The target is the DUF1311 domain-containing protein from Paracoccus.

Target sequence: MWHWTIALITIAAVPALAEEADYDPRFLAACLYHMEGEAARAGCIGIGAQVCLDSERTDSAQRMAGCYAAEHDDWQARQDAGLAGLREKHKAPDMLTDGLAARQVWAADLCGAYALTVTDGGETLEVAREECLMRETAHAALTLEPYVPVEREE

Starting minibinder sequence: MEKLKLTDKEAKEFKKLLAKLFVKMKKSGEVYPENGDKKIDEAVSELMKAFKEGDEEKIKELTG

Folding the sequences together gives this model.
């Protein structure tokens, strides 16, 4: 209990990189709200980051990585909401919780290795890593989306 | 609430148009009024309709 509470607080701390981006979550939300079907909704991945990148005319790797990090955080929040809903509704919530934790470790390792490989450790390493993490987290969030509590009026 | 069901090919094309629409809306400041969420949803609905109808003039108006 104590260690979980501490980990939750420290995990929830927003990275300074993502907080500095001019990211607007309304664009991703609108895309998801209007699209039907797994493929069409997966097509929404990256649209908030793209608007962030294009509207600011960012020319630094740090600002570019910030846009991807911000959408990564948006998907993380969506994943967390779905997980919370699942824990309230299913008899075996620990299986998916454990699977998500393992998936997160895998994604961190893969995205780190990928980013190092494609950038040769250069200036754009964090851009590649954050985009990779954004996409991996988005797929998890979309899998859990049916369990997110419905709050928008239909 | 209307949702758009597209083939994979259509979804890729529509995403490009949607991104242009959103960038335009953000740069114009249209989304900063208190009704920003509603304006975004309305604009997406207009683009969806124009896309499905093949109304290229309307698509250019919304995304250009």

All structures and binding outcomes here are computed predictions rather than measurements.

What does the binder change L6->R + K26->L do? Loop residue L6 only grazes target M35. K26, in helix 1, forms a salt bridge with target D22, hydrogen-bonds to the D22 backbone and S55, and rests against F27, V51 and S55.

Result: The mutant is predicted to bind far worse, so the starting sequence remains the working design. L26 keeps only a faint contact with target V51, R6 brushes target E36, A39 and A40, and binder K15, L18 and K27 lose contacts. Leucine cannot make lysine's polar bonds, a likely cost, though R6 may share the blame.

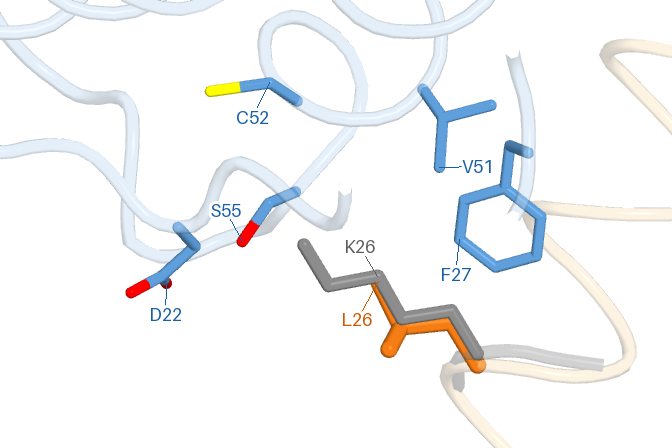
K26->L near target D22, F27, V51, C52 and S55, with the old side chain gray, the new one orange and target residues blue. The close-ups each come from a single predicted structure, whose polar contacts are dashed; the text goes by what most predictions agree on, which may be fewer bonds.

What about K26->W alone, replacing the lysine that links target D22 and S55?

Result: This change is computed to be unfavorable and is dropped. Tryptophan still lies against target F27 and V51, but the bonds to D22 and S55 disappear, and binder K27 leaves target S55. Nonpolar contact alone seems unable to replace the charged tip.

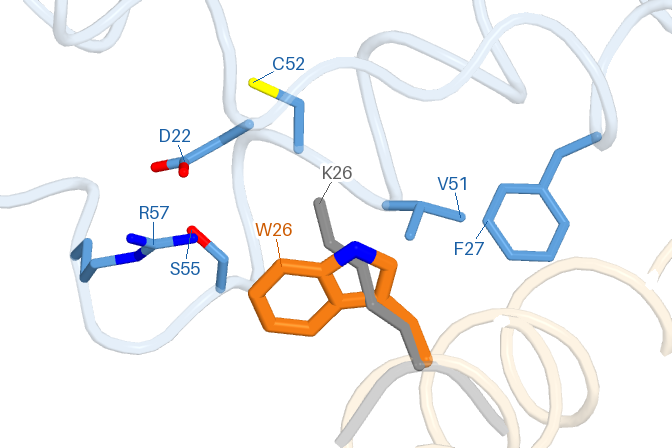
K26->W with target D22, F27, V51 and S55.

How does K27->R fare? This helix 1 lysine leans on target S55.

Result: Predicted binding is about the same, and K27 stays. Arginine keeps the contact and adds a hydrogen bond to the backbone of target D54, while binder K3 loses target H34. Either long, positive side chain appears to fit.

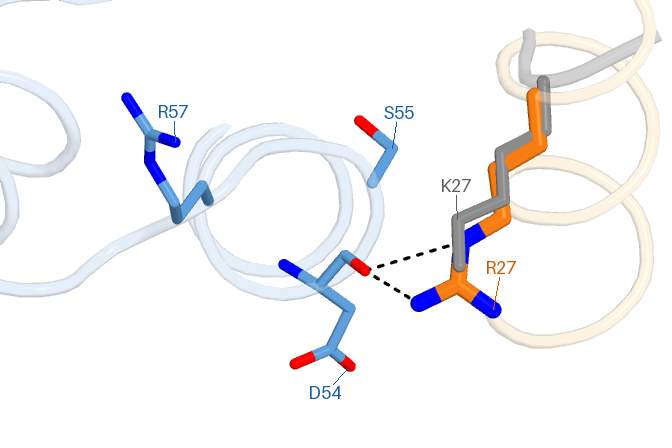
K27->R beside target D54, S55 and R57.

What follows from D37->Q, in helix 2, where aspartate forms a salt bridge with target R26?

Result: The change is computed to be roughly neutral and is not kept. Glutamine still touches target R26 without the salt bridge, which suggests that this charge pair adds little overall.

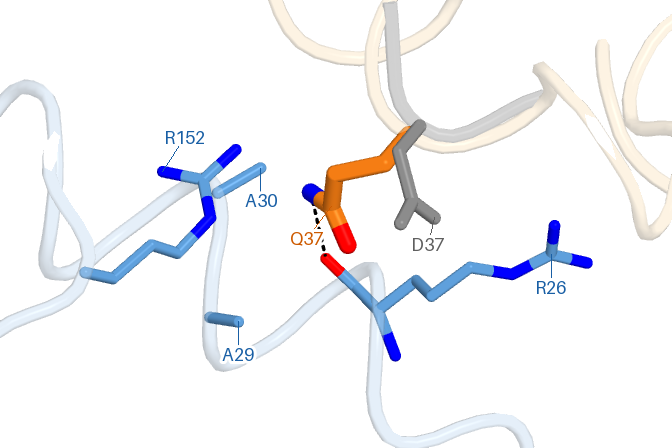
D37->Q with target R26, A29, A30 and R152.

What is the effect of F22->G + S45->T? F22 reaches from helix 1 into target F27, I47 and V51, while S45 in helix 2 skims target H34.

Result: The pair is predicted to bind worse and is set aside. G22 hardly reaches target F27 and V51, T45 remains marginal, and binder K26 and K27 no longer rest on target S55. Removing a ring from a hydrophobic patch is the likelier cause, and glycine also tends to weaken helices, but neither change is tested alone.

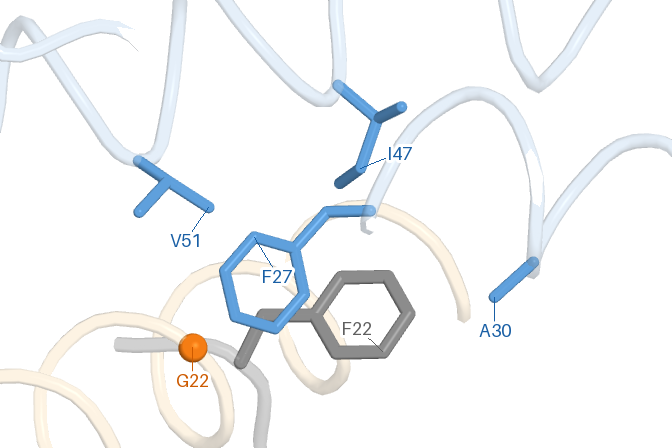
F22->G facing target F27, A30, I47 and V51.

How does V31->F compare? This loop valine touches target F27, and its backbone hydrogen-bonds to target R26.

Result: There is little difference in predicted binding, so V31 remains. Phenylalanine lies against target R26 and F27, but the hydrogen bond is gone. The added surface may simply offset that loss.

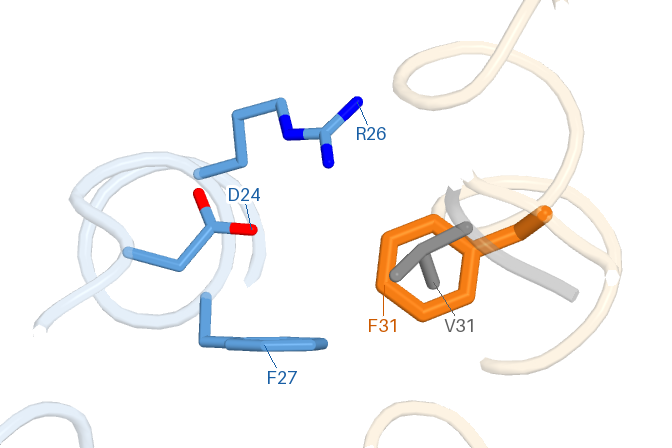
V31->F next to target D24, R26 and F27.

What happens with K3->E + F14->Y? K3, in the opening loop, contacts target H34 and sits near the like charge of target R41. F14, in helix 1, covers target M35.

Result: Together they are computed to be unfavorable, and neither is kept. E3 finds no steady partner, whereas Y14 still covers target M35. The lost loop contact is a plausible cause, though a cost from tyrosine's hydroxyl cannot be excluded.

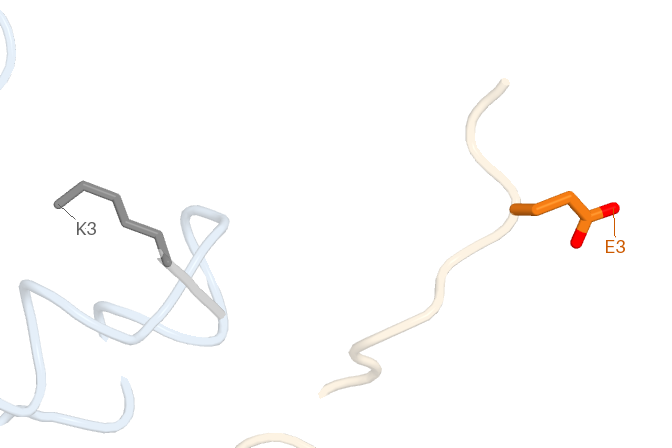
K3->E, with the old binder overlaid on the new pose and no target residue near enough to draw.

What does K26->Q + K27->Y do? Both helix 1 lysines touch target S55, and K26 also holds target D22.

Result: This mutant is predicted to bind worse, so both lysines stay. Q26 meets target F27 and V51 but bonds to neither D22 nor S55, and Y27 only brushes target E56. The two effects cannot be separated, but leucine, tryptophan and glutamine at position 26 all lose the same polar bonds, pointing to a need for lysine's charged tip.

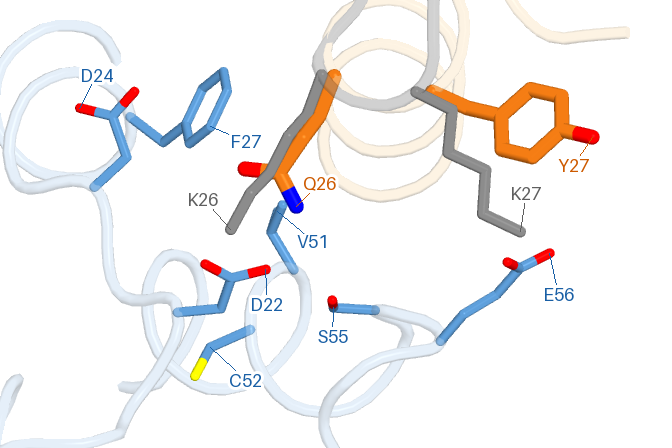
K26->Q + K27->Y among target D22, F27, V51, S55 and E56.

And K3->I + L18->Y? K3 rests against target H34, while L18, in helix 1, sits on target C31 and I47.

Result: The combination is computed to be strongly unfavorable and is discarded. I3 touches target E36 instead. Y18 keeps leucine's partners and adds hydrogen bonds to the backbone of target A30 and C31, so the contacts do not explain so large a drop. Tyrosine may be too bulky or polar here, or losing K3 may matter.

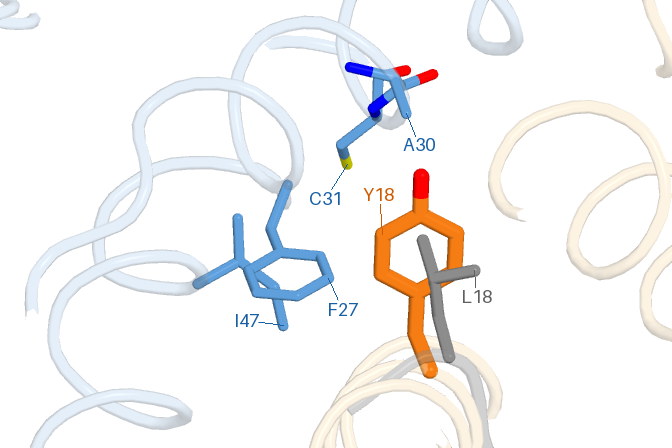
L18->Y with target F27, A30, C31 and I47.

What comes of D8->K, a charge reversal in helix 1 where aspartate scarcely reaches target A39?

Result: The mutant is predicted to bind better and becomes the working design. K8 is just as peripheral, but binder L6 now settles against target A40, while binder K15 and K26 lose contact with target G43 and V51, respectively. No direct contact explains the gain. A more positive binder may suit this target, which is acidic overall.

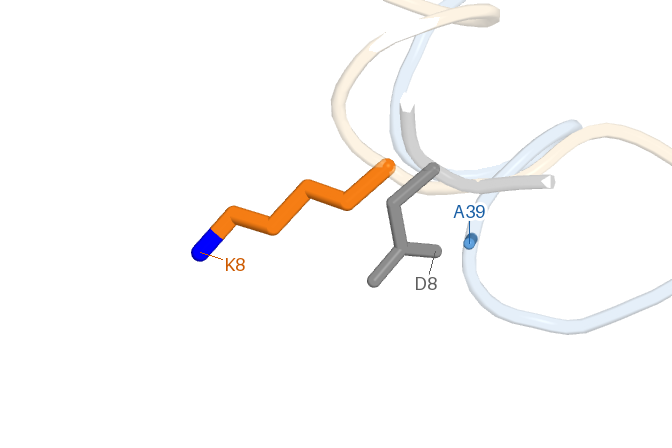
D8->K near target A39.

How does K15->Y fare? In the working design, this helix 1 lysine hydrogen-bonds to the backbone of target I45 and lies along G46 and I47, near the positive target R135.

Result: The change is computed to be unfavorable, and K15 is retained. Tyrosine instead meets target C31, M35 and G43 and bonds to the A40 backbone, while binder K3, K5 and L6 lose contacts. The ring seems to gain its new site at the opening loop's expense.

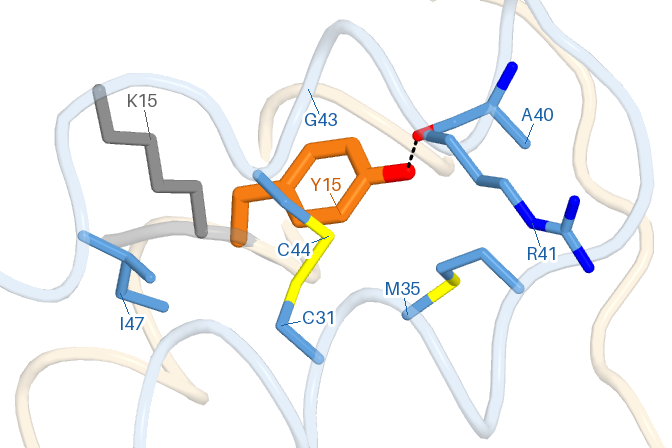
K15->Y with target C31, M35, A40, G43 and I47.

What does K3->E do by itself? K3 now hydrogen-bonds to the backbone of target Y33 and touches H34 and E36.

Result: This mutant is predicted to bind far worse, so K3 stays. Glutamate loses target Y33 and H34 and lies against the negative target E36. Repulsion and the lost hydrogen bond probably both contribute, which supports a role for E3 in its earlier pairing with Y14.

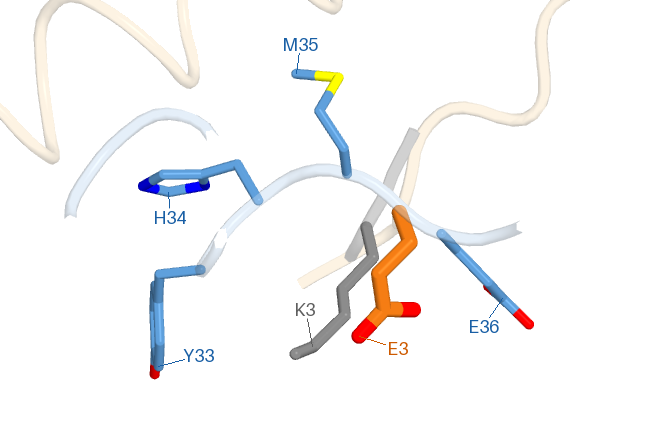
K3->E beside target Y33, H34, M35 and E36.

What about V23->I + M48->K? V23, in helix 1, contacts target V51 and D54, and M48, in helix 2, leans on target H34.

Result: The pair is computed to be favorable and joins K8 in the working design. I23 keeps valine's partners, while K48 stays against target H34 and adds a hydrogen bond to it. Binder A19 also reaches target Q50, though binder K26 eases off target S55. The new bond, the larger nonpolar side chain at position 23, or both could be responsible.

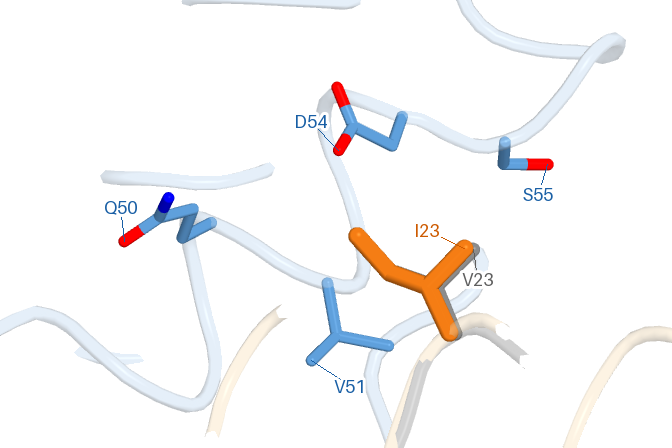
V23->I with target Q50, V51, D54 and S55.

What is the effect of F14->S, at the helix 1 ring that covers target M35?

Result: The mutant is predicted to bind far worse and is dropped. It cannot be placed reliably on the target, so its contacts are unknown. Small, polar serine probably cannot cover the methionine as phenylalanine and tyrosine do, and it may also weaken the binder's own fold.

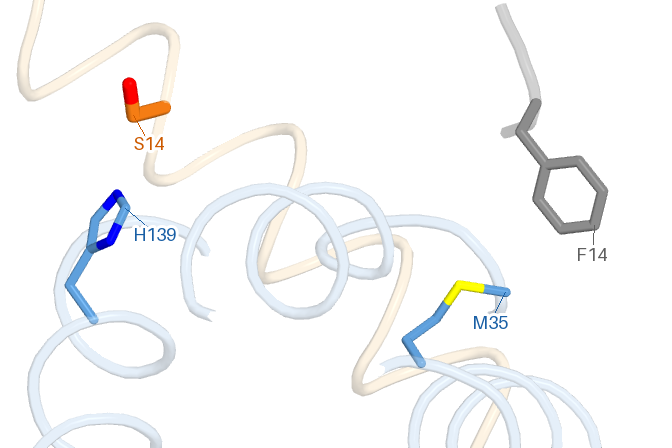
F14->S overlaid on the earlier design's pose, with target M35 and H139.

How does K5->L + L6->M compare? In the opening loop, K5 lightly brushes target E36 and A40, and L6 rests on A40.

Result: These changes are computed to be unfavorable and are not carried forward. L5 skims target E36 and G37, M6 keeps target A40, and binder K15 loses target G46. Such small shifts explain little, though removing a positive charge near target E36 may contribute.

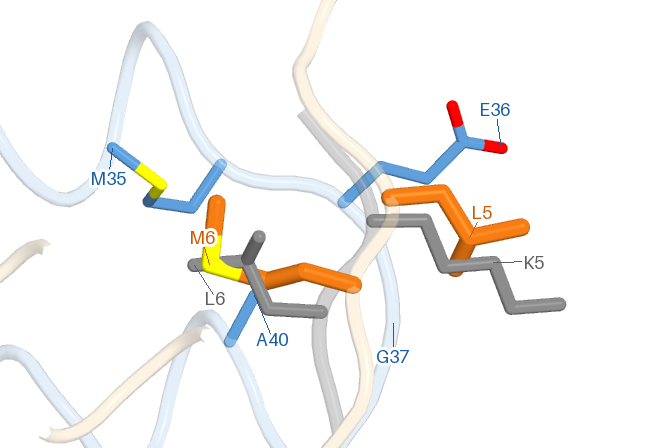
K5->L + L6->M near target M35, E36, G37 and A40.

What happens with A19->Y, where a helix 1 alanine touches target Q50?

Result: Predicted binding is essentially unchanged, and A19 stays. Tyrosine spans target Q50 and V51 and hydrogen-bonds to D54, but binder K15, K26 and K48 each give up some contact. Local gains appear to be cancelled by losses elsewhere.

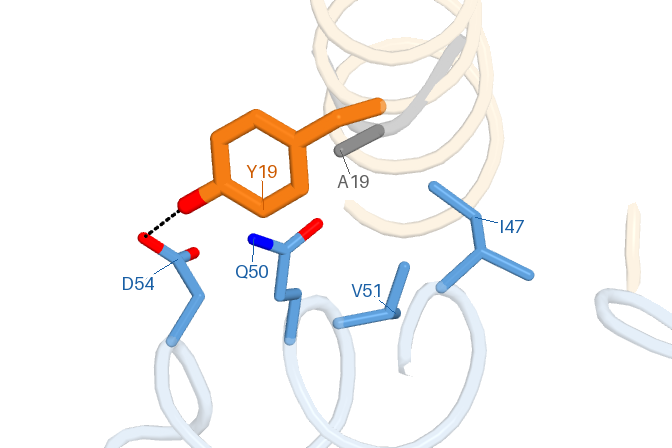
A19->Y with target I47, Q50, V51 and D54.

The best design overall carries D8->K + V23->I + M48->K. It is predicted to bind far better than the start, with a confidently modelled interface.

Final sequence: MEKLKLTKKEAKEFKKLLAKLFIKMKKSGEVYPENGDKKIDEAVSELKKAFKEGDEEKIKELTG

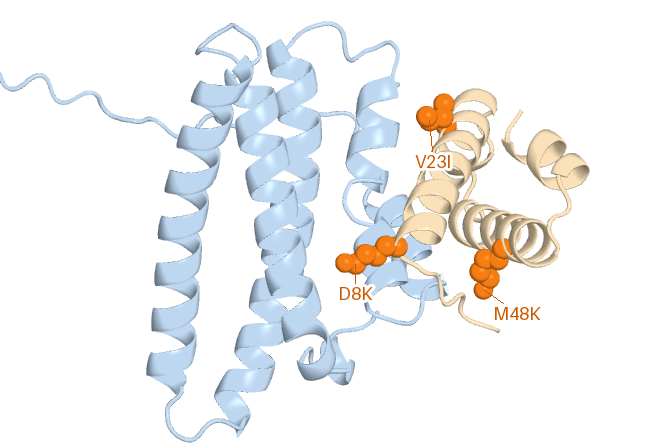
The whole final complex, with the target pale blue, the binder pale orange and the side chains that differ from the start as orange spheres.

What does this target want from a binder? The predictions favor a nonpolar face on helix 1, with F14 over target M35, L18 on target C31 and I47, F22 against target F27, I47 and V51, and I23 beside target V51. Around it they favor lysines that make specific polar bonds: K3 to the backbone of target Y33, near acidic E36, K15 to the backbone of target I45, and K26 to target D22. Lysine is also preferred to aspartate at peripheral position 8.

In the model, the backbone of binder L4 pairs with that of target H34 and E36. Helix 2 sets I40 against target R26 and F27 and surrounds target H34 with D41, V44 and K48, although K48 is favored only as tested, together with I23. Binder positions 19, 27, 31 and 37 tolerate the changes tried without clear benefit.

The predictions argue against a negative charge at position 3, a small polar residue at 14, and aromatic replacements for K15 or K26. Paired changes also caution, less certainly, against glycine at 22, tyrosine at 18, and altering K5 and L6 together. An added hydrogen bond or a larger ring does not by itself improve predicted binding, so each needs weighing against the contacts lost elsewhere.